Redesigning a minibinder for a bacterial thioesterase domain protein

The target was a thioesterase domain-containing protein from Gammaproteobacteria.

Target sequence: MYHLRVPQTEEELDAYYQFRWEMLRKPLHHPKGSERDAWDAMAHHQMVMDEEGNLVAVGRLYINADNEASIRFMAVHPSVQDKGLGTLMAMTLESVARQEGVKRVTCSAREDAVEFFAKLGFVNQGGNHNPANHADPSFFDDQTHRHAG

Starting minibinder: MEELRLDLPSEDWTPEEFFRYNLERMRRATPGSGGRSEESRMRTRLHNLQLLAQIDPSAQEPFEKYKEIVKKYIGEENFYLDE

Backbone model:
Amino acid sequence: MYHLRVPQTEEELDAYYQFRWEMLRKPLHHPKGSERDAWDAMAHHQMVMDEEGNLVAVGRLYINADNEASIRFMAVHPSVQDKGLGTLMAMTLESVARQEGVKRVTCSAREDAVEFFAKLGFVNQGGNHNPANHADPSFFDDQTHRHAG
Amino acid sequence: MEELRLDLPSEDWTPEEFFRYNLERMRRATPGSGGRSEESRMRTRLHNLQLLAQIDPSAQEPFEKYKEIVKKYIGEENFYLDE
Repeated sequence: MYHLRVPQTEEELDAYYQFRWEMLRKPLHHPKGSERDAWDAMAHHQMVMDEEGNLVAVGRLYINADNEASIRFMAVHPSVQDKGLGTLMAMTLESVARQEGVKRVTCSAREDAVEFFAKLGFVNQGGNHNPANHADPSFFDDQTHRHAG
Repeated sequence: MEELRLDLPSEDWTPEEFFRYNLERMRRATPGSGGRSEESRMRTRLHNLQLLAQIDPSAQEPFEKYKEIVKKYIGEENFYLDE
């Protein structure tokens, strides 16, 4: 049994960012603090917890001033693979975007995550010529499945 | 890195269109990947709909409809909701 939550208390936020670092930054030997950016303060955050209260998935939706939304910092703990938590997280963030009046959501995905997003209806935009407009380094670390590290 | 984009459902979609949209995406995402029974996959999809319905009212009807499908598949004596 899992629980879907928005991190609200300082303890929940500490656990949320600790999990993000452990899944996405620590394996790359990046220091503490590298898991956060300036957009976190105005972004929508989601987490999934198990019955014991341990985090098992996280993700972020950021909506900019032009009403453009992006998914970032998605991670699922390797121990809970095949439980559909990546799908749940993506659909949750899409629901937040839709309820905020957004018409479109983007993400930047490593090759090993492209098929996951495609199965959810995301369409590859073709080519690799858009990085200049979306060359925010934070997009390169998004993952939705087992961490290789 | 690949850039991907999802156009979200129009607010003009009927409840039936929205139901099929969510259910079909979940079926594609959990199509019976190796080692899992169909019952296990159906329980996963149902649990995800249950959780999504907590934050998205449009997921409530998909959850209720899929719950009846799962009950028919596994038999009412074997059915339970994860909490």

Every structure and outcome here reflects a computer model's view of the interface, and none was measured in a lab.

The first mutant combined R28->F, I55->K and E83->D. In the starting design, our first template, R28 hydrogen-bonded to the backbone of target K119, I55 lay against target L4 and T92, and E83 only grazed the target. The trio was predicted to be very harmful, and the model could not place the binder reliably. Putting a charge in place of the greasy I55 is one suspect, though the substitutions cannot be separated.

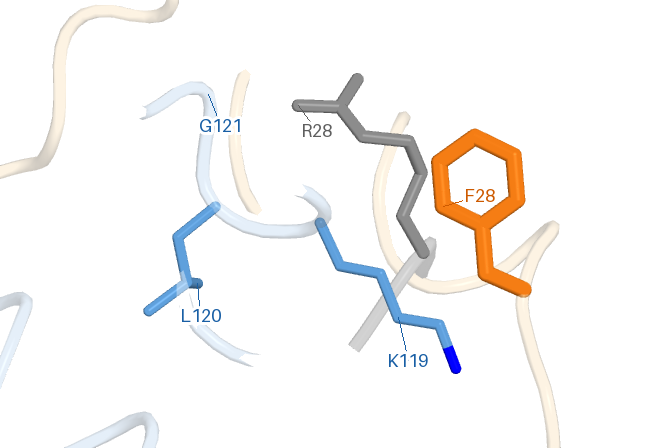
R28->F laid onto the earlier pose near target K119, L120 and G121, with the old side chain gray, the new one orange and the target's residues blue. Only one of the repeated predictions is pictured each time, with dashes for its possible hydrogen bonds; the text counts only contacts that most of the models share.

Next came R25->L. This arginine, on the binder's first helix, made a salt bridge to target E94 and a hydrogen bond to the backbone of target L120. The mutant was expected to be a much weaker binder. Leucine still touched L120 but could make neither polar interaction, which probably explains the drop.

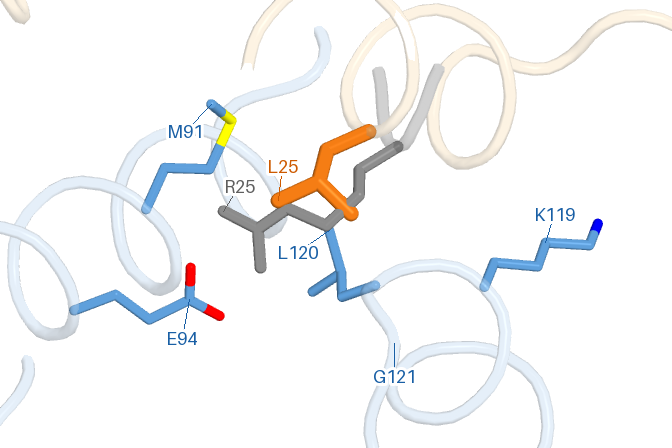
R25->L beside target M91, E94 and L120.

The third mutant carried E2->V, F18->Y and A29->Q. E2, on the binder's strand, paired backbones with target A109 and touched V114. On the first helix, F18 brushed target R98 and A29 met target T87. This combination was predicted to bind better and became the template. Valine kept the old contacts, tyrosine settled against R98, and glutamine reached further to target F116, K119 and L120, hydrogen-bonding to the F116 backbone. Both a nonpolar partner for V114 and that longer reach could have helped.

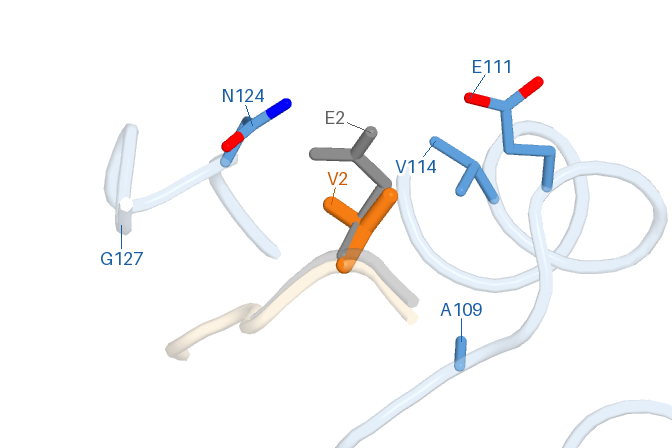
E2->V among target A109, E111 and V114.

V2->Y then changed the valine lying by target A109 and V114. It was far inferior by the score. The binder moved, and its tyrosine paired backbones with target C107, previously the partner of binder L4. The strand seems to have slipped out of register, perhaps to make room for the ring.

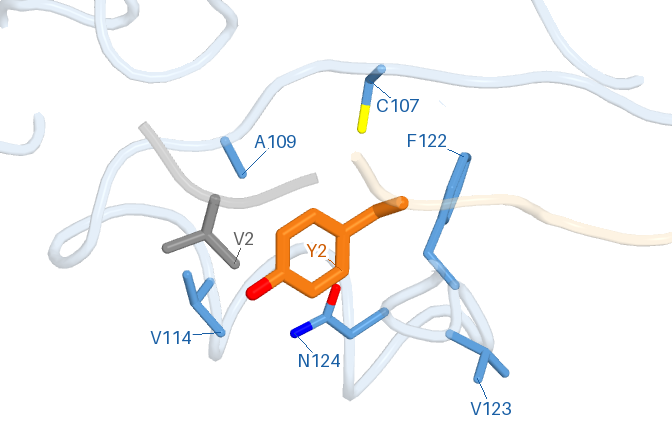
V2->Y near target C107, V114 and F122, with the old binder laid onto the new pose.

V2->W was tried with P9->Q and Y18->E. Binder V2 touched target V114, while P9 and Y18 both rested on target R98. The mutant was predicted to bind worse. Tryptophan kept the A109 pairing and spread toward target E111 and N124, but neither of the other new side chains lay firmly against R98. That lost cover may have mattered, as may the bulk at position 2.

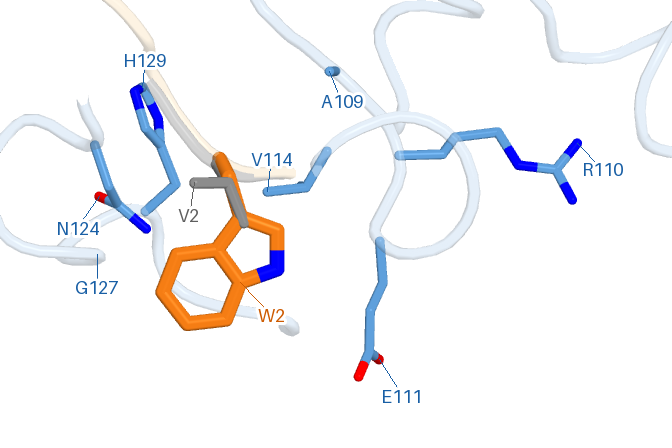
V2->W among target A109, E111, V114 and N124.

R25->W put a large ring in place of the binder arginine that linked target E94 and L120. The substitution was predicted to be very harmful. Tryptophan lay against target M91 and lost both links. As with leucine, hydrophobic contact apparently could not replace the charge and hydrogen bonding.

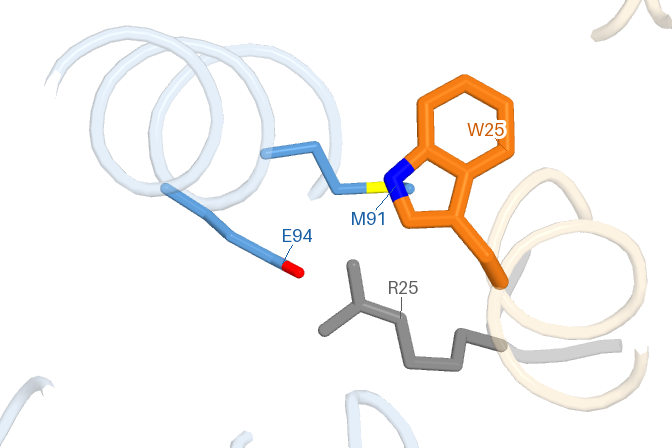
R25->W near target M91 and E94, with the old binder laid onto the new pose.

One step along the helix, M26->V altered a binder residue resting on target M91. A much weaker binder was expected. Valine still touched M91, so the contacts offer no explanation. Its short, branched side chain may fill the space less well, and it is generally less comfortable in a helix.

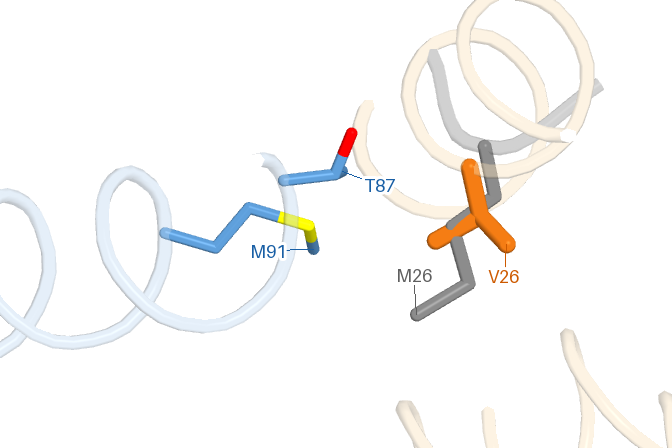
M26->V beside target T87 and M91.

The next mutant combined R5->A, Y21->D and N22->D. Binder R5 lay across target R104, T106 and Q125, Y21 skimmed target L120, and N22 touched target M91. It was predicted to bind far worse. D21 gained a salt bridge to target K119, but alanine gave up R104 and T106, and D22 had no lasting contact. The new bridge apparently could not offset those losses.

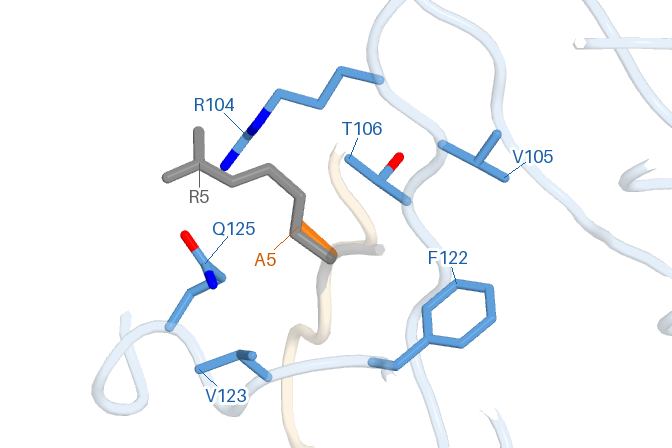
R5->A near target R104, T106 and Q125.

S10->A changed a binder loop residue whose backbone hydrogen-bonded to target R98. By the score, the mutant was far inferior. Alanine made no consistent contact, and the binder shifted, with its V2 now pairing with target C107. Serine may help shape the loop that keeps the strand in register.

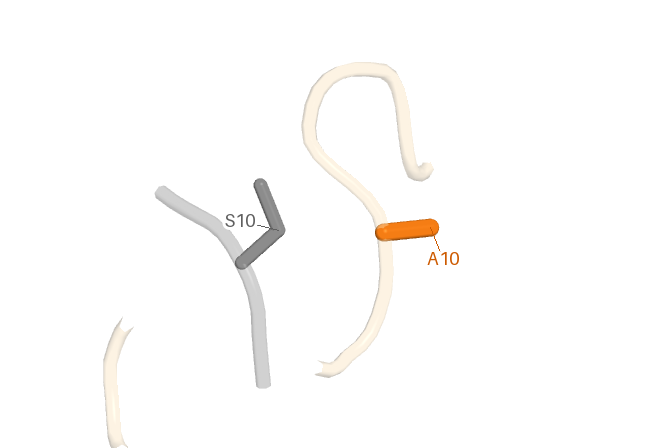
S10->A, with the old binder laid onto the new pose and no target residue close enough to draw.

N22->Y, R25->F and L52->I came together. Binder N22 and L52 both touched target M91, and R25 bonded to target E94 and L120. The set was predicted to be very harmful. All the new side chains reached M91, yet phenylalanine lacked arginine's polar links. That fitted the earlier results at position 25, although the other substitutions may have contributed.

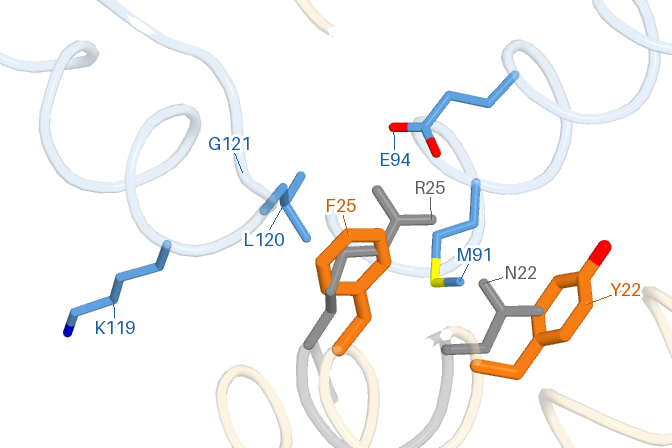
R25->F and N22->Y near target M91, E94 and L120.

Y18->F removed the hydroxyl from the binder ring lying on target R98. It was predicted to be harmless, and the template kept its tyrosine. Phenylalanine rested on R98 too, so the hydroxyl seemed dispensable. The third mutant's gain therefore probably came from V2, Q29 or both.

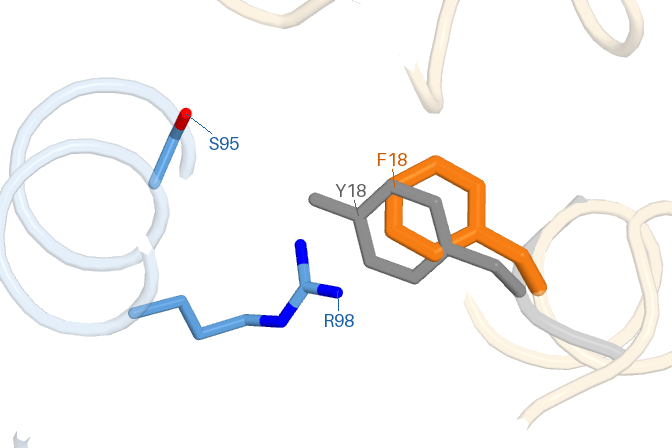
Y18->F beside target S95 and R98.

Another mutant carried L51->V, D56->W and D82->V. Binder L51 touched target Y2 and L88, D56 hydrogen-bonded to target S95, and D82 grazed target M1. This one was expected to be a much weaker binder. V51 no longer reached Y2, and W56 traded the hydrogen bond for contact with target M91 and S95. Either loss could have been costly.

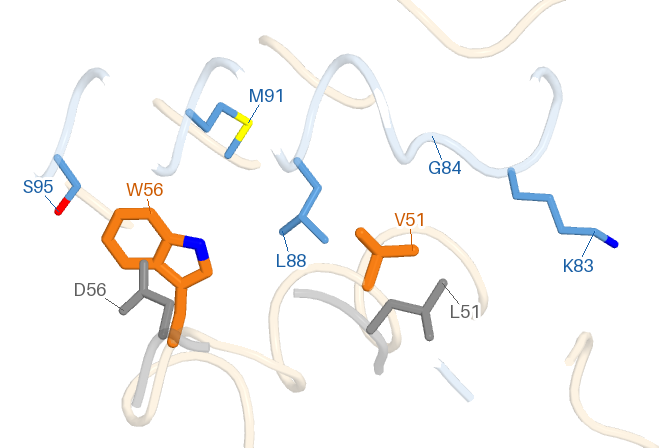
L51->V and D56->W near target L88, M91 and S95, with the old binder laid onto the new pose.

P9->W replaced the binder loop proline that leaned on target R98 and bonded to it through the backbone. The mutant was inferior by the score. Tryptophan hardly met R98, and the bond from neighboring binder S10 vanished too. Proline's rigidity may hold this loop in a useful shape.

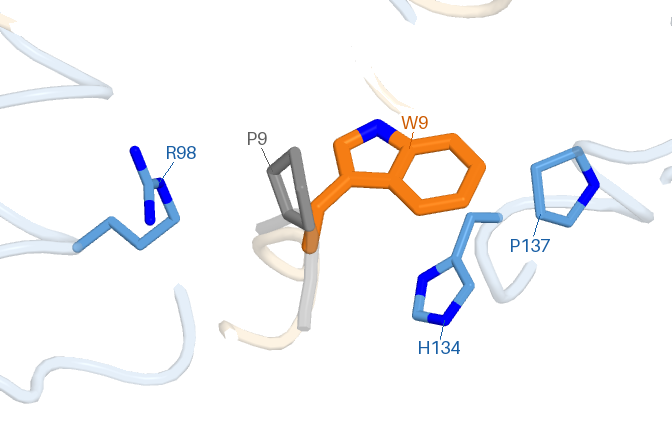
P9->W near target R98, H134 and P137.

L8->S, S10->W and R25->Q followed. Binder L8 nestled among target E94, A97, R98, V102, K103 and V105, while S10 bonded to target R98 and R25 to target E94 and L120. Binding was predicted to be far worse. Serine kept only K103, and glutamine touched L120 without either polar link. Tryptophan found E94 and R98, but probably could not make up for an emptied pocket and a missing salt bridge.

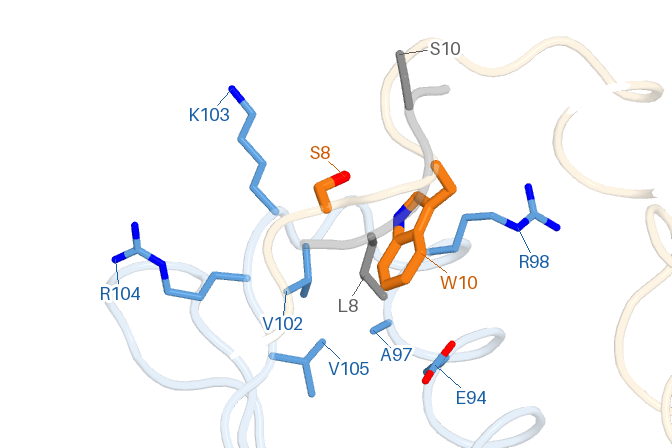
L8->S and S10->W among target E94, A97, R98, K103 and V105.

On the binder's second helix, L52->A trimmed a leucine that touched target M91. This was predicted to be very harmful, and no trustworthy bound arrangement emerged. That one substitution did so much suggests the leucine is a hydrophobic anchor.

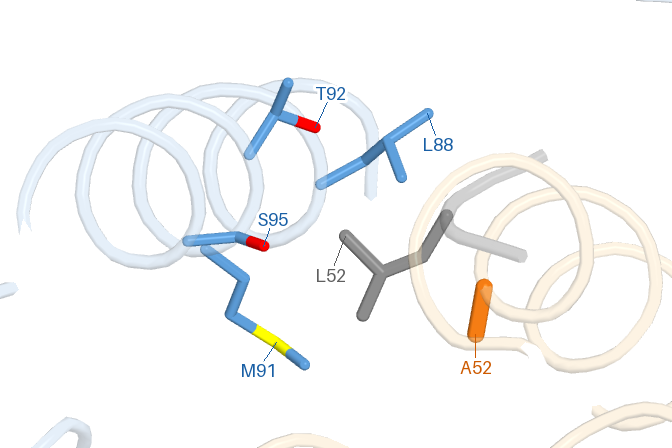
L52->A near target L88, M91 and T92.

L52->R gave the same M91-facing position a long, charged side chain. Again, a much weaker binder was expected. Arginine touched target L88 and M91 and hydrogen-bonded to target S95, but the binder loop's bonds to target R98 disappeared. Burying a charge in this greasy patch probably cost more than the new bond returned.

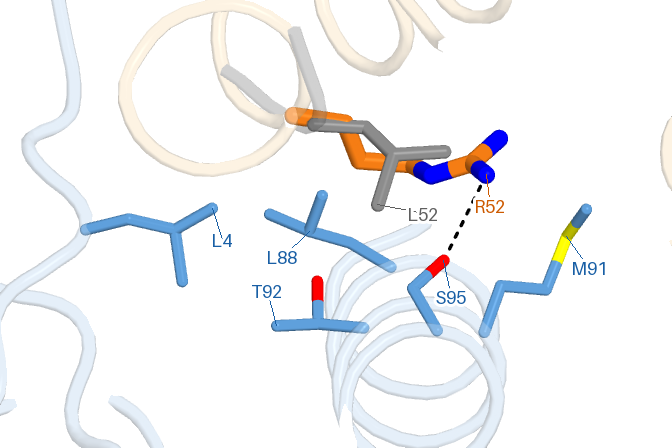
L52->R among target L88, M91, T92 and S95.

Back on the strand, L4->H changed a binder leucine surrounded by target C107, V114, F117, F122 and N124. The mutant was predicted to bind worse. Histidine preserved the backbone pairing with C107 but lost side-chain contact with C107 and F117. A polar ring is probably a poorer match for this largely hydrophobic pocket.

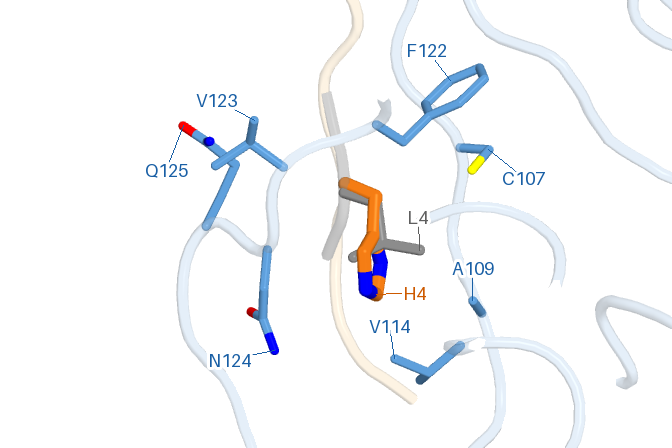
L4->H among target C107, V114, F122 and N124.

H47->E altered a residue on the binder's second helix that touched target M1 and hydrogen-bonded to the backbone of target Y2. It was predicted to be helpful, and the mutant became the template. Glutamate had no persistent target contact, while binder L52 gained one with target T92. The helix may have settled a little differently, but the contacts do not clearly account for the gain.

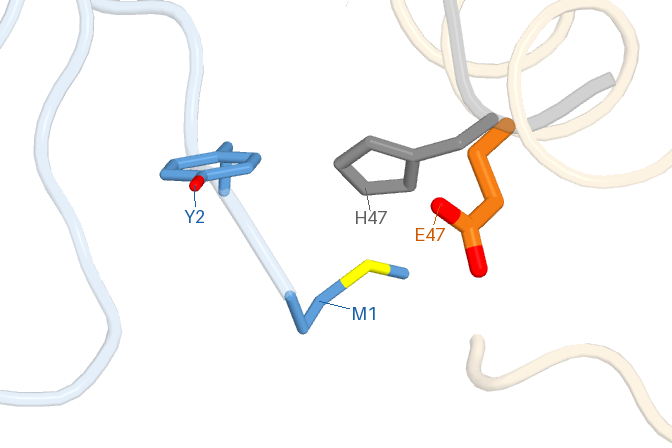
H47->E near target M1 and Y2.

R5->E reversed the charge of a binder strand residue that touched target T106 and Q125 and sat close to the like-charged target R104. The two designs were about level by the score, so arginine stayed. Glutamate formed a salt bridge with R104 and kept the backbone pairing with target V123, but lost T106. The effects may have canceled, or charge may matter little here.

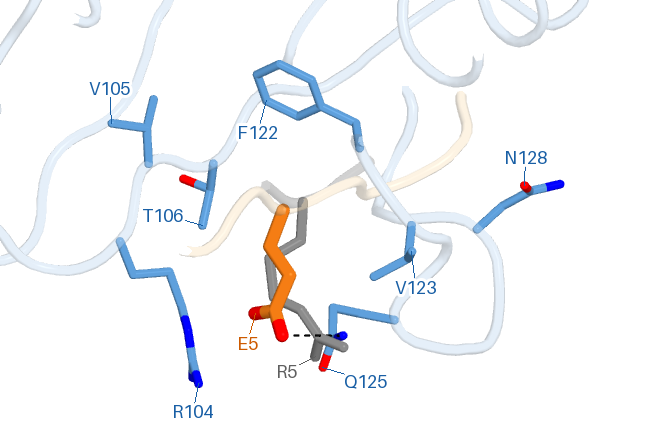
R5->E beside target R104, T106 and Q125.

The best design overall carried E2->V, F18->Y, A29->Q and H47->E. It was predicted to bind far better than the starting design, with a confidently modeled interface.

Final minibinder: MVELRLDLPSEDWTPEEYFRYNLERMRRQTPGSGGRSEESRMRTRLENLQLLAQIDPSAQEPFEKYKEIVKKYIGEENFYLDE

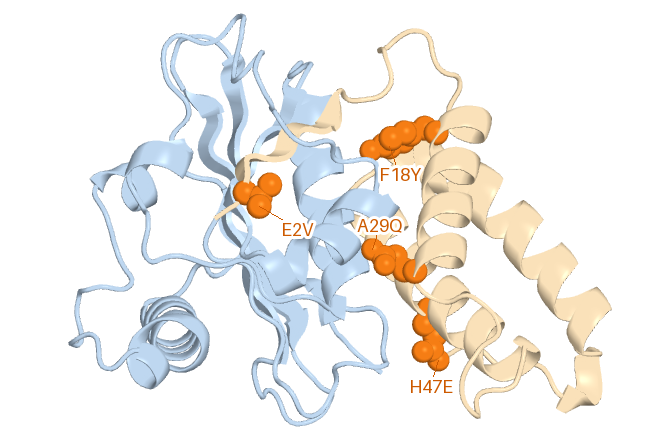
The whole final complex, with the target pale blue, the binder pale orange and the side chains that differ from the start as orange spheres.

For this target, the predictions favor a binder strand held in register by backbone bonds to target A109, C107, V105 and K103. They favor compact valine over a large ring at binder position 2, and leucine at position 4 for the pocket by target F117 and F122. L8 appears to be another anchor, though it was only changed alongside other residues. The loop that follows did best with P9 and S10 beside target R98. Position 5 accepted either charge, and position 18 either phenylalanine or tyrosine.

On the helices, the predictions favor roomy hydrophobic side chains against target M91, namely binder M26 and L52. They strongly favor arginine at 25, where it can engage both target E94 and the L120 backbone. Glutamine at 29 belonged to an improved combination, and glutamate at 47 outdid histidine without a contact of its own. What they argue against is shrinking the hydrophobic anchors, putting polar or charged groups in their place, trading R25 for a neutral residue, and disturbing the loop after the strand.